Biochemist: The target is a DUF460 domain-containing protein, DUF meaning domain of unknown function, and the chain here may be one domain of it.
Target sequence: MKVIVGIDPGIITAISIIDINGNFVALESRRHFSKENIIEYLSRYGEPIIISCDVSNPPRLVKKISSTFNSRLILPSKNMTTKKKMKLVKRFEKMIKNKHERDALASAIFAYHKVLPLLRRIDKVVRENEKKEEIKAIAIKKKNIGNIKQLIENLEEFKN
Starting binder, an 89-residue minibinder: DSIGKAVRILLKAKLAPDEKKNYDRGIKYIAQNPEFPDSYKVMGGLSESLSKKDVDPEVKKKFKDLVEKLKKAKTAEERKKVVKEFLKQ

Backbone model:
Amino acid sequence: MKVIVGIDPGIITAISIIDINGNFVALESRRHFSKENIIEYLSRYGEPIIISCDVSNPPRLVKKISSTFNSRLILPSKNMTTKKKMKLVKRFEKMIKNKHERDALASAIFAYHKVLPLLRRIDKVVRENEKKEEIKAIAIKKKNIGNIKQLIENLEEFKN
Amino acid sequence: DSIGKAVRILLKAKLAPDEKKNYDRGIKYIAQNPEFPDSYKVMGGLSESLSKKDVDPEVKKKFKDLVEKLKKAKTAEERKKVVKEFLKQ
């Protein structure tokens, strides 16, 4: 399962996981949440294709986790305000336990919204099948997809 | 009680403690918030995650049916009925 991950790093680190359709998968916060434990946690839920944070210049930890999964790092152009984060998570607000979980989930939803136009284009041209999720993951990671149909044809030729 | 029955469903799935916590959080949310029409989005990713695990096919089906019924429900009363039916087994 391909997933989108939001990280709010700090003494208390929060992790959020949503699927590529914007559905809830996981929300966790821990004091002293190590890189190794975060990687283990994420691996239980699927393959992270996007890592996101609510700041434009995140700590090195976030970049290392993104690199470990060969994921796309999606960041806001400027630090997100509390008001923006609260609006992003509104549909989930009653299941959020603390501000760190809110910020992590807002980051994942922000990243989802960033790629949603691309995902909608793929939905228009790709029939529902097991390869559709993989096509979306590759398209997200390449960032500059000029011709989605050509990408699909290339993938079908390489995948026997 | 209703939540106790949901825990029994999760025990049959043989999930790790942190995984059960997320399913418990999702089930509690939809049971306590029937007025929110997006409740199927709370359970959708959880159901998809469960579908890819080596768990009892009956458990997978119950979560899938829950998501589909929540998606079709248009009123809080309909969502209450869907959740009540799910918790009865």
What does the site look like?

Structural biologist: It is mixed. Target strand residues Val25 to Arg30 lie beside loop residues Asp19 to Phe24, with one helix supplying Tyr41, Arg44 and Tyr45 and another supplying Arg91, Phe92, Lys94 and Met95. So there are greasy patches, several basic side chains, and acids at Glu28 and Glu101. The binder meets it with helix 2, helix 3 and the loop between them. Structures and binding effects here are all computed; nothing was measured in the laboratory.

Biochemist: Start on helix 3 of the binder. What does the mutation Gly44Asp do?

Structural biologist: It is expected to hurt, so the parent sequence stays. Gly44 only grazes the target's Asp19 and Asn23, and Asp44 has no reliably modelled contacts. A likely reason is that the new negative charge sits poorly near the target's Asp19.

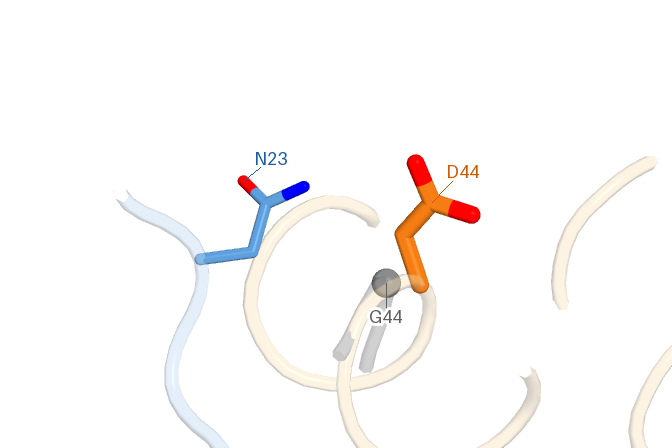
Close-up of Gly44Asp with the target's Asn23; the old side chain is gray, the new one orange and the target blue. Dashes in these pictures mark polar contacts in a single prediction; the description keeps to bonds found in a majority of the models.

Biochemist: Next is a double variant, Asn22Asp/Leu46Lys, with one mutation on helix 2 and one on helix 3.

Structural biologist: Computed binding goes down sharply, and the parent sequence is kept. Asn22 packs against the target's Ala26 and hydrogen-bonds to Tyr45 and the Leu27 backbone, while Leu46 packs on Phe24 and Val25. The model can't place the variant dependably. Putting a charge at a greasy contact, as Leu46Lys does, probably costs binding, but the pair can't be separated.

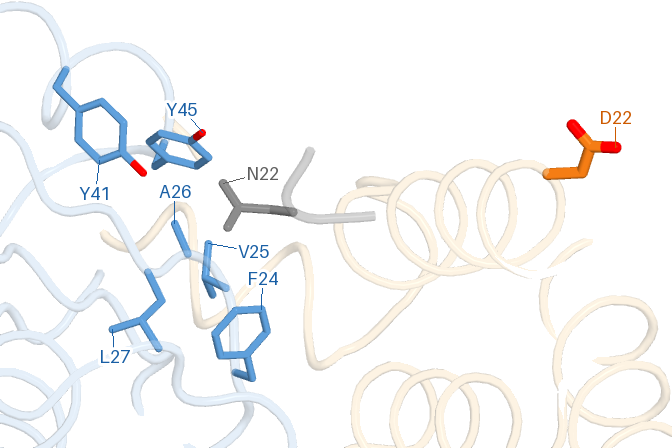
Close-up of Asn22Asp, laid onto the earlier design's pose, with the target's Ala26, Leu27 and Tyr45 among the residues drawn.

Biochemist: And Lys21Pro/Asn33Leu, on helix 2 and in the loop after it?

Structural biologist: This variant is expected to be a far weaker binder, and it is dropped. In the parent sequence, Lys21 forms a salt bridge with the target's Glu28, and Asn33 hydrogen-bonds to Lys94. Neither replacement side chain can make its predecessor's polar contact, which may be why the predicted pose becomes unreliable. The two effects remain tangled.

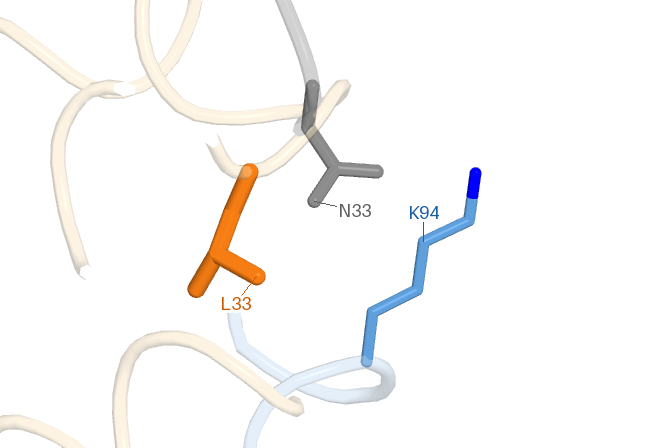
Close-up of Asn33Leu, laid onto the earlier design's pose, with the target's Lys94.

Biochemist: What about Lys41Met, at the start of helix 3?

Structural biologist: Computed binding goes up, so this becomes the parent sequence. Lys41 sits near the target's Arg91, positive beside positive. Met41 keeps the backbone pairing with Phe24 and packs on Arg91 and Phe92. Losing the like charge and gaining a greasy contact plausibly accounts for the improvement.

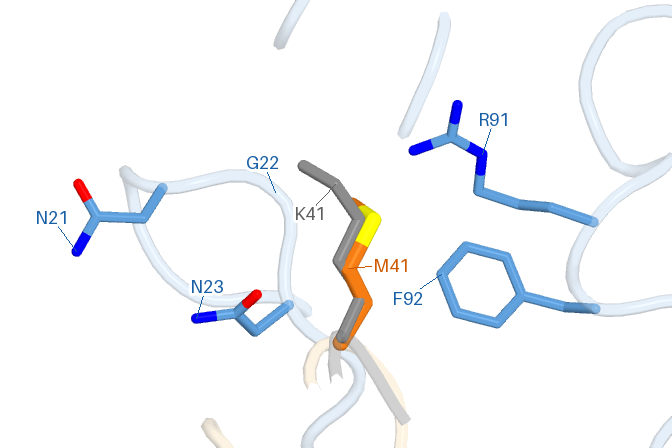
Close-up of Lys41Met with the target's Arg91 and Phe92 among the residues drawn.

Biochemist: Back on helix 2, try Arg25Ile.

Structural biologist: It is expected to hurt badly, and the parent sequence stands. Arg25 forms a salt bridge with the target's Glu101, hydrogen-bonds to the backbone of Leu27 and Met95, and packs on both residues. Isoleucine can't supply the charge or the hydrogen bonds, a probable reason why no trustworthy pose emerges.

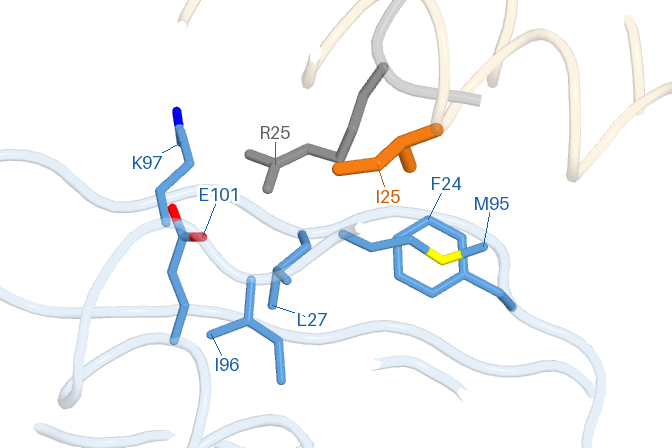
Close-up of Arg25Ile with the target's Leu27, Met95 and Glu101 among the residues drawn.

Biochemist: Would another greasy residue serve at position 41, as in Met41Ile?

Structural biologist: Computed binding falls a long way, so Met41 stays. Yet Ile41 shows the same contacts as Met41, with the target's Phe24, Arg91 and Phe92. The one listed loss is elsewhere, where the binder's Glu19 no longer packs on Tyr45. The contacts don't explain so large a drop.

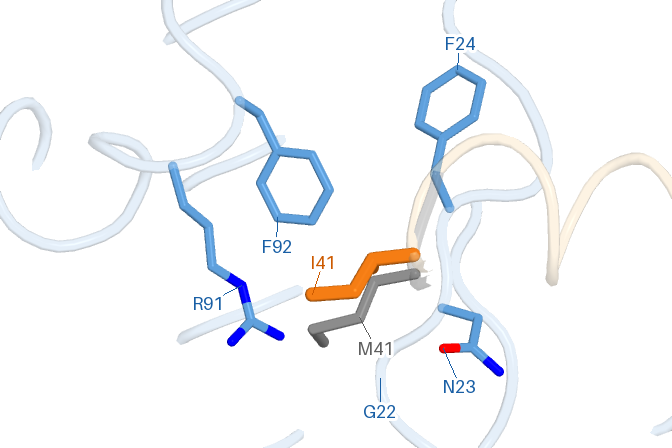
Close-up of Met41Ile with the target's Phe24, Arg91 and Phe92 among the residues drawn.

Biochemist: Now Ala16Tyr/Arg25Gln, in the loop before helix 2 and on that helix.

Structural biologist: This is expected to be a much weaker binder, and it isn't carried forward. Ala16 packs on the target's Arg44, and Arg25 makes the contacts described earlier. Glutamine is polar but uncharged, so it can't replace the salt bridge with Glu101. That may contribute, though Ala16Tyr could too, and the variant has no dependable pose.

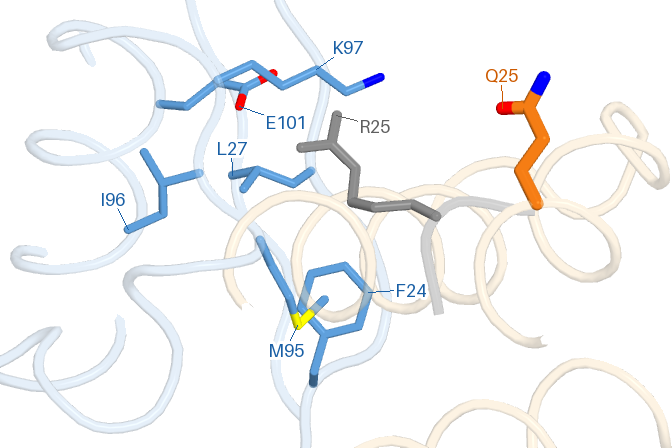
Close-up of Arg25Gln, laid onto the earlier design's pose, with the target's Leu27, Met95 and Glu101 among the residues drawn.

Biochemist: Asp38Glu, in the loop before helix 3, keeps the charge. Does that matter?

Structural biologist: The variant is still expected to hurt, and Asp38 remains. Asp38 forms a salt bridge with the target's Arg91; Glu38 packs on Arg91 without one. Contacts from the binder's Ala16 and Glu19 to Arg44 also vanish. The longer side chain seems to suit this spot less well.

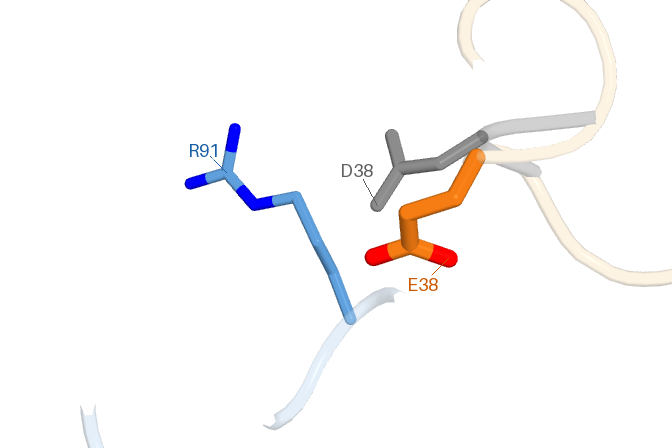
Close-up of Asp38Glu with the target's Arg91.

Biochemist: Then Glu19Leu/Asp38Arg, which changes two acids at once?

Structural biologist: Computed binding drops heavily, and the parent sequence holds. Glu19 packs on the target's Arg44 and Tyr45, and Asp38 pairs with Arg91. Arg38 would set positive against positive, a likely problem, but Glu19Leu may share the blame. The model offers no firm pose.

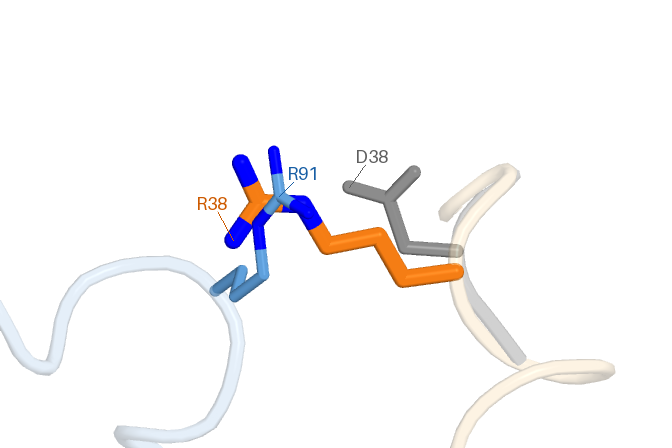
Close-up of Asp38Arg, laid onto the earlier design's pose, with the target's Arg91.

Biochemist: Further along helix 3, consider Ser49His/Lys52Gln.

Structural biologist: This variant is expected to be a far stronger binder, and it becomes the parent sequence. Ser49 hardly meets the target, whereas His49 hydrogen-bonds to the Arg44 backbone and packs on Tyr45. Gln52 keeps Lys52's packing on Met1 and adds a hydrogen bond to its backbone. The new polar contacts probably help, but the two mutations' shares are unknown.

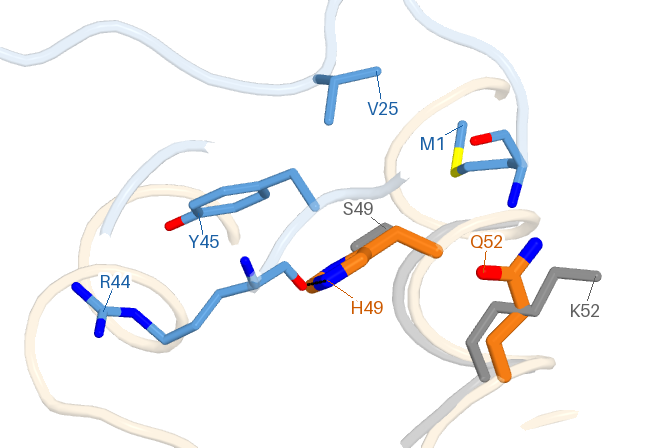
Close-up of Ser49His/Lys52Gln with the target's Met1, Val25, Arg44 and Tyr45.

Biochemist: Lys21Leu/Val42Met puts larger greasy residues in reach on both helices.

Structural biologist: It is expected to hurt, so neither mutation is kept. Leu21 has no lasting contact where Lys21 had its salt bridge with the target's Glu28. Met42 packs on Phe92 and Met95, just as Val42 did. The lost charge pairing is the clearer suspect, though the pair isn't resolved.

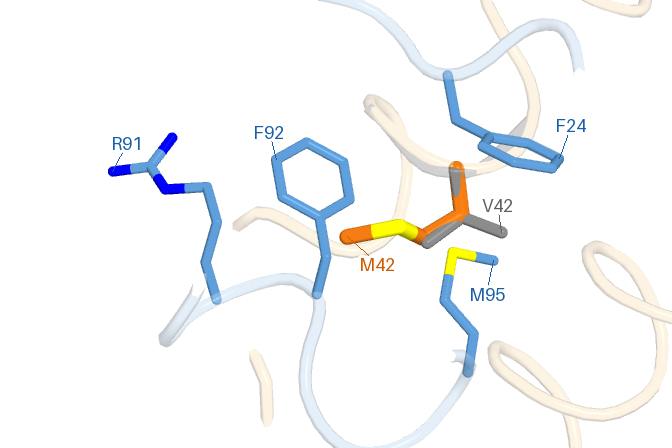
Close-up of Val42Met with the target's Phe92 and Met95 among the residues drawn.

Biochemist: What of Asn22Gln/Arg25Tyr, both on helix 2?

Structural biologist: Computed binding goes down by a large margin, and the parent sequence survives. Asn22 still contacts the target's Ala26, Leu27 and Tyr45, and Arg25 still pairs with Glu101. Tyr25 lacks the positive charge for that pairing, and Gln22 is longer than Asn22. Either could be responsible, and the variant's pose is too uncertain to tell.

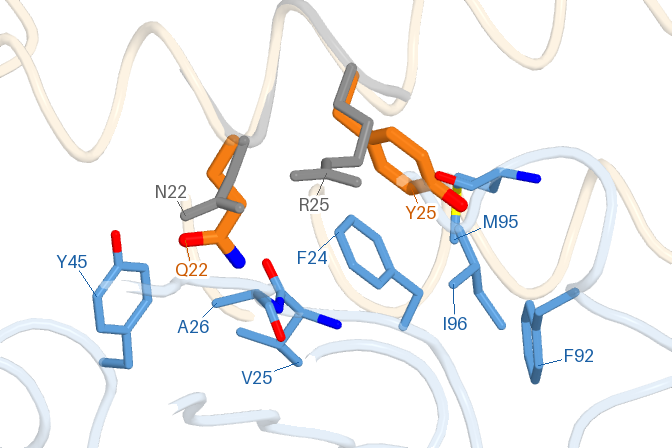
Close-up of Asn22Gln/Arg25Tyr, laid onto the earlier design's pose, with the target's Ala26, Tyr45 and Met95 among the residues drawn.

Biochemist: And Asp38Tyr/Gln52Val?

Structural biologist: The result is a weaker predicted binder, so both original residues stay. Tyr38 packs on the target's Arg91 but loses the salt bridge. Val52 keeps neither the packing on Met1 nor the hydrogen bond to its backbone. New contacts from the binder's Ala16, Leu46 and His49 evidently don't compensate. Lost polar contacts at both positions may matter, in unknown proportions.

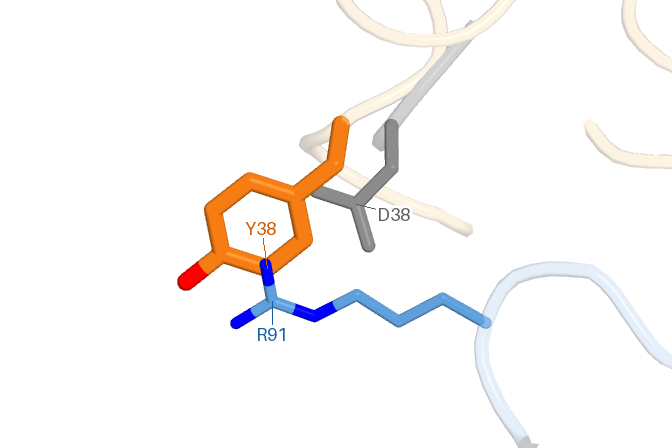
Close-up of Asp38Tyr with the target's Arg91.

Biochemist: Tyr29Phe/Tyr40Gln removes a hydroxyl on helix 2 and an aromatic ring on helix 3.

Structural biologist: It is expected to help, and it is the new parent sequence. Phe29 packs on the target's Lys94 and Met95 as Tyr29 did, and residue 40 only brushes Asn23 either way. The binder's Asn33 gains a hydrogen bond to Lys94, which may contribute. Nothing shows which mutation matters more.

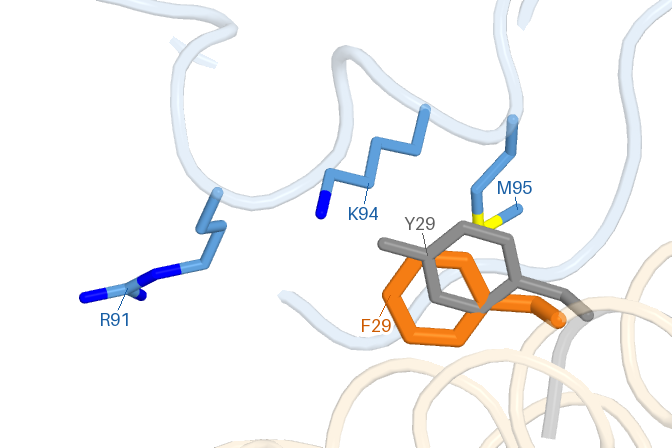
Close-up of Tyr29Phe with the target's Arg91, Lys94 and Met95.

Biochemist: Now Leu46Asp, alone on helix 3.

Structural biologist: Computed binding collapses, and Leu46 is retained. Leu46 packs on the target's Phe24 and Val25. An acid there would place a charge against greasy side chains, the probable reason the model loses its confident pose.

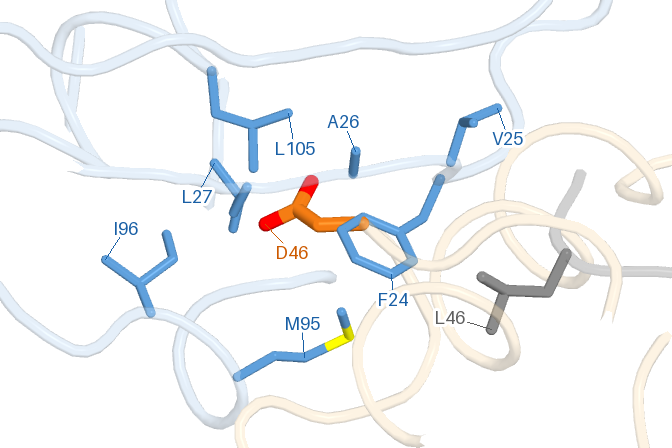
Close-up of Leu46Asp, laid onto the earlier design's pose, with the target's Phe24 and Val25 among the residues drawn.

Biochemist: Does Glu19Val, on helix 2, fare differently?

Structural biologist: The variant is expected to bind less well, so Glu19 stays. Val19 still packs on the target's Arg44 and Tyr45, but the backbone hydrogen bond to Tyr45 goes. Side-chain hydrogen bonds to Tyr45 from the binder's Asp18 and Asn22 go as well. Losing a negative charge beside Arg44 may also count.

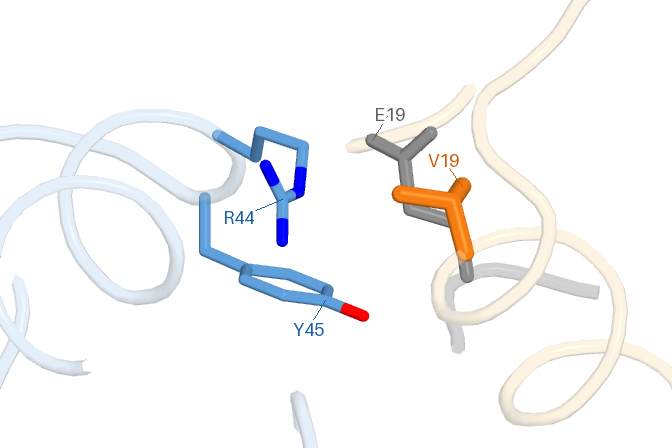
Close-up of Glu19Val with the target's Arg44 and Tyr45.

Biochemist: Gln52Ile tests position 52 by itself.

Structural biologist: It is expected to hurt severely, and Gln52 is kept. Ile52 still packs on the target's Met1 but can't hydrogen-bond to its backbone, a plausible part of the loss. Contacts also shift elsewhere: the binder's Glu19 gains a salt bridge with Arg44, while Leu46 stops packing on Phe24. These changes don't fully explain the size of the drop.

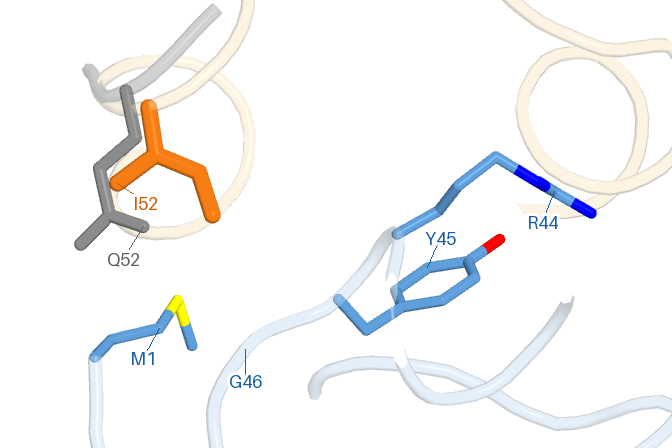
Close-up of Gln52Ile with the target's Met1, Arg44 and Tyr45 among the residues drawn.

Biochemist: Last, Lys21Trp on helix 2.

Structural biologist: Computed binding goes down greatly, and the parent sequence is unchanged. Lys21 pairs with the target's Glu28; tryptophan is bulky and uncharged, so it can't. That probably contributes to the absence of a believable pose.

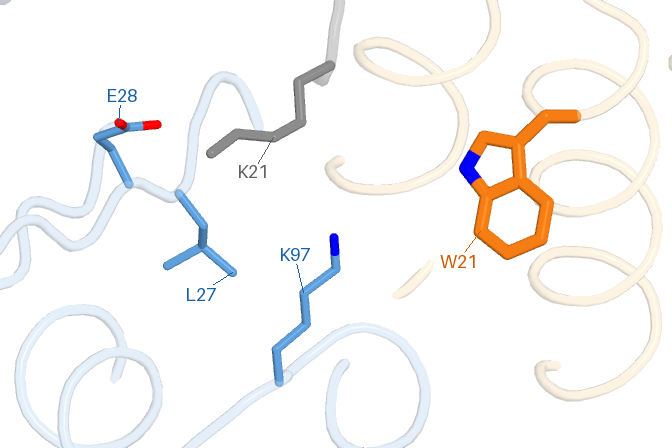
Close-up of Lys21Trp, laid onto the earlier design's pose, with the target's Leu27, Glu28 and Lys97.

Biochemist: Which sequence finishes best?

Structural biologist: The one combining Lys41Met, Ser49His/Lys52Gln and Tyr29Phe/Tyr40Gln, predicted to be a far stronger binder than the start.
Final binder: DSIGKAVRILLKAKLAPDEKKNYDRGIKFIAQNPEFPDSQMVMGGLSEHLSQKDVDPEVKKKFKDLVEKLKKAKTAEERKKVVKEFLKQ

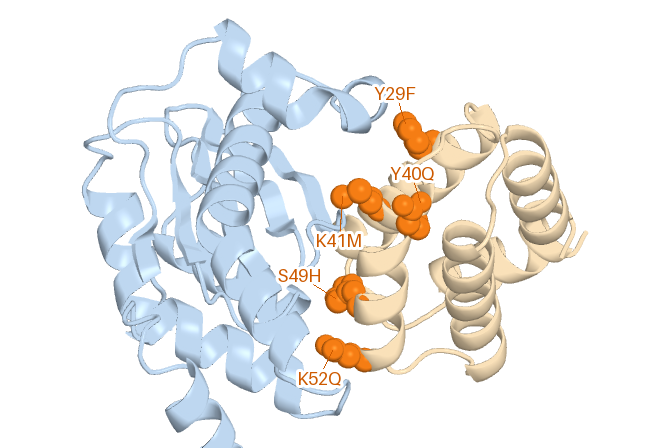
The whole final complex, with the target pale blue, the binder pale orange and the side chains that differ from the start as orange spheres.

Biochemist: So what does this target want from a binder?

Structural biologist: The predictions favor charges matched to partners. On helix 2, position 25 wants arginine for the target's Glu101 and nearby backbone, and position 21 wants lysine for Glu28. Position 19 favors glutamate beside Arg44 and Tyr45, and position 38 favors aspartate for Arg91; even glutamate does worse there. Asn22 looks worth keeping, though it was only changed alongside other residues.

Helix 3 needs greasy side chains where it meets greasy surface: leucine at 46, against Phe24 and Val25, and methionine at 41, near Arg91 and Phe92. Shape may matter at 41, since isoleucine does much worse for reasons the contacts don't show. At 52, glutamine is favored over isoleucine. His49 and Phe29 look good, but each arrived with a partner mutation, so their own value is unsettled.

What to avoid is a charge at position 46, a positive charge facing Arg91, an acid at position 44, and greasy replacements for the paired residues at 21 and 25.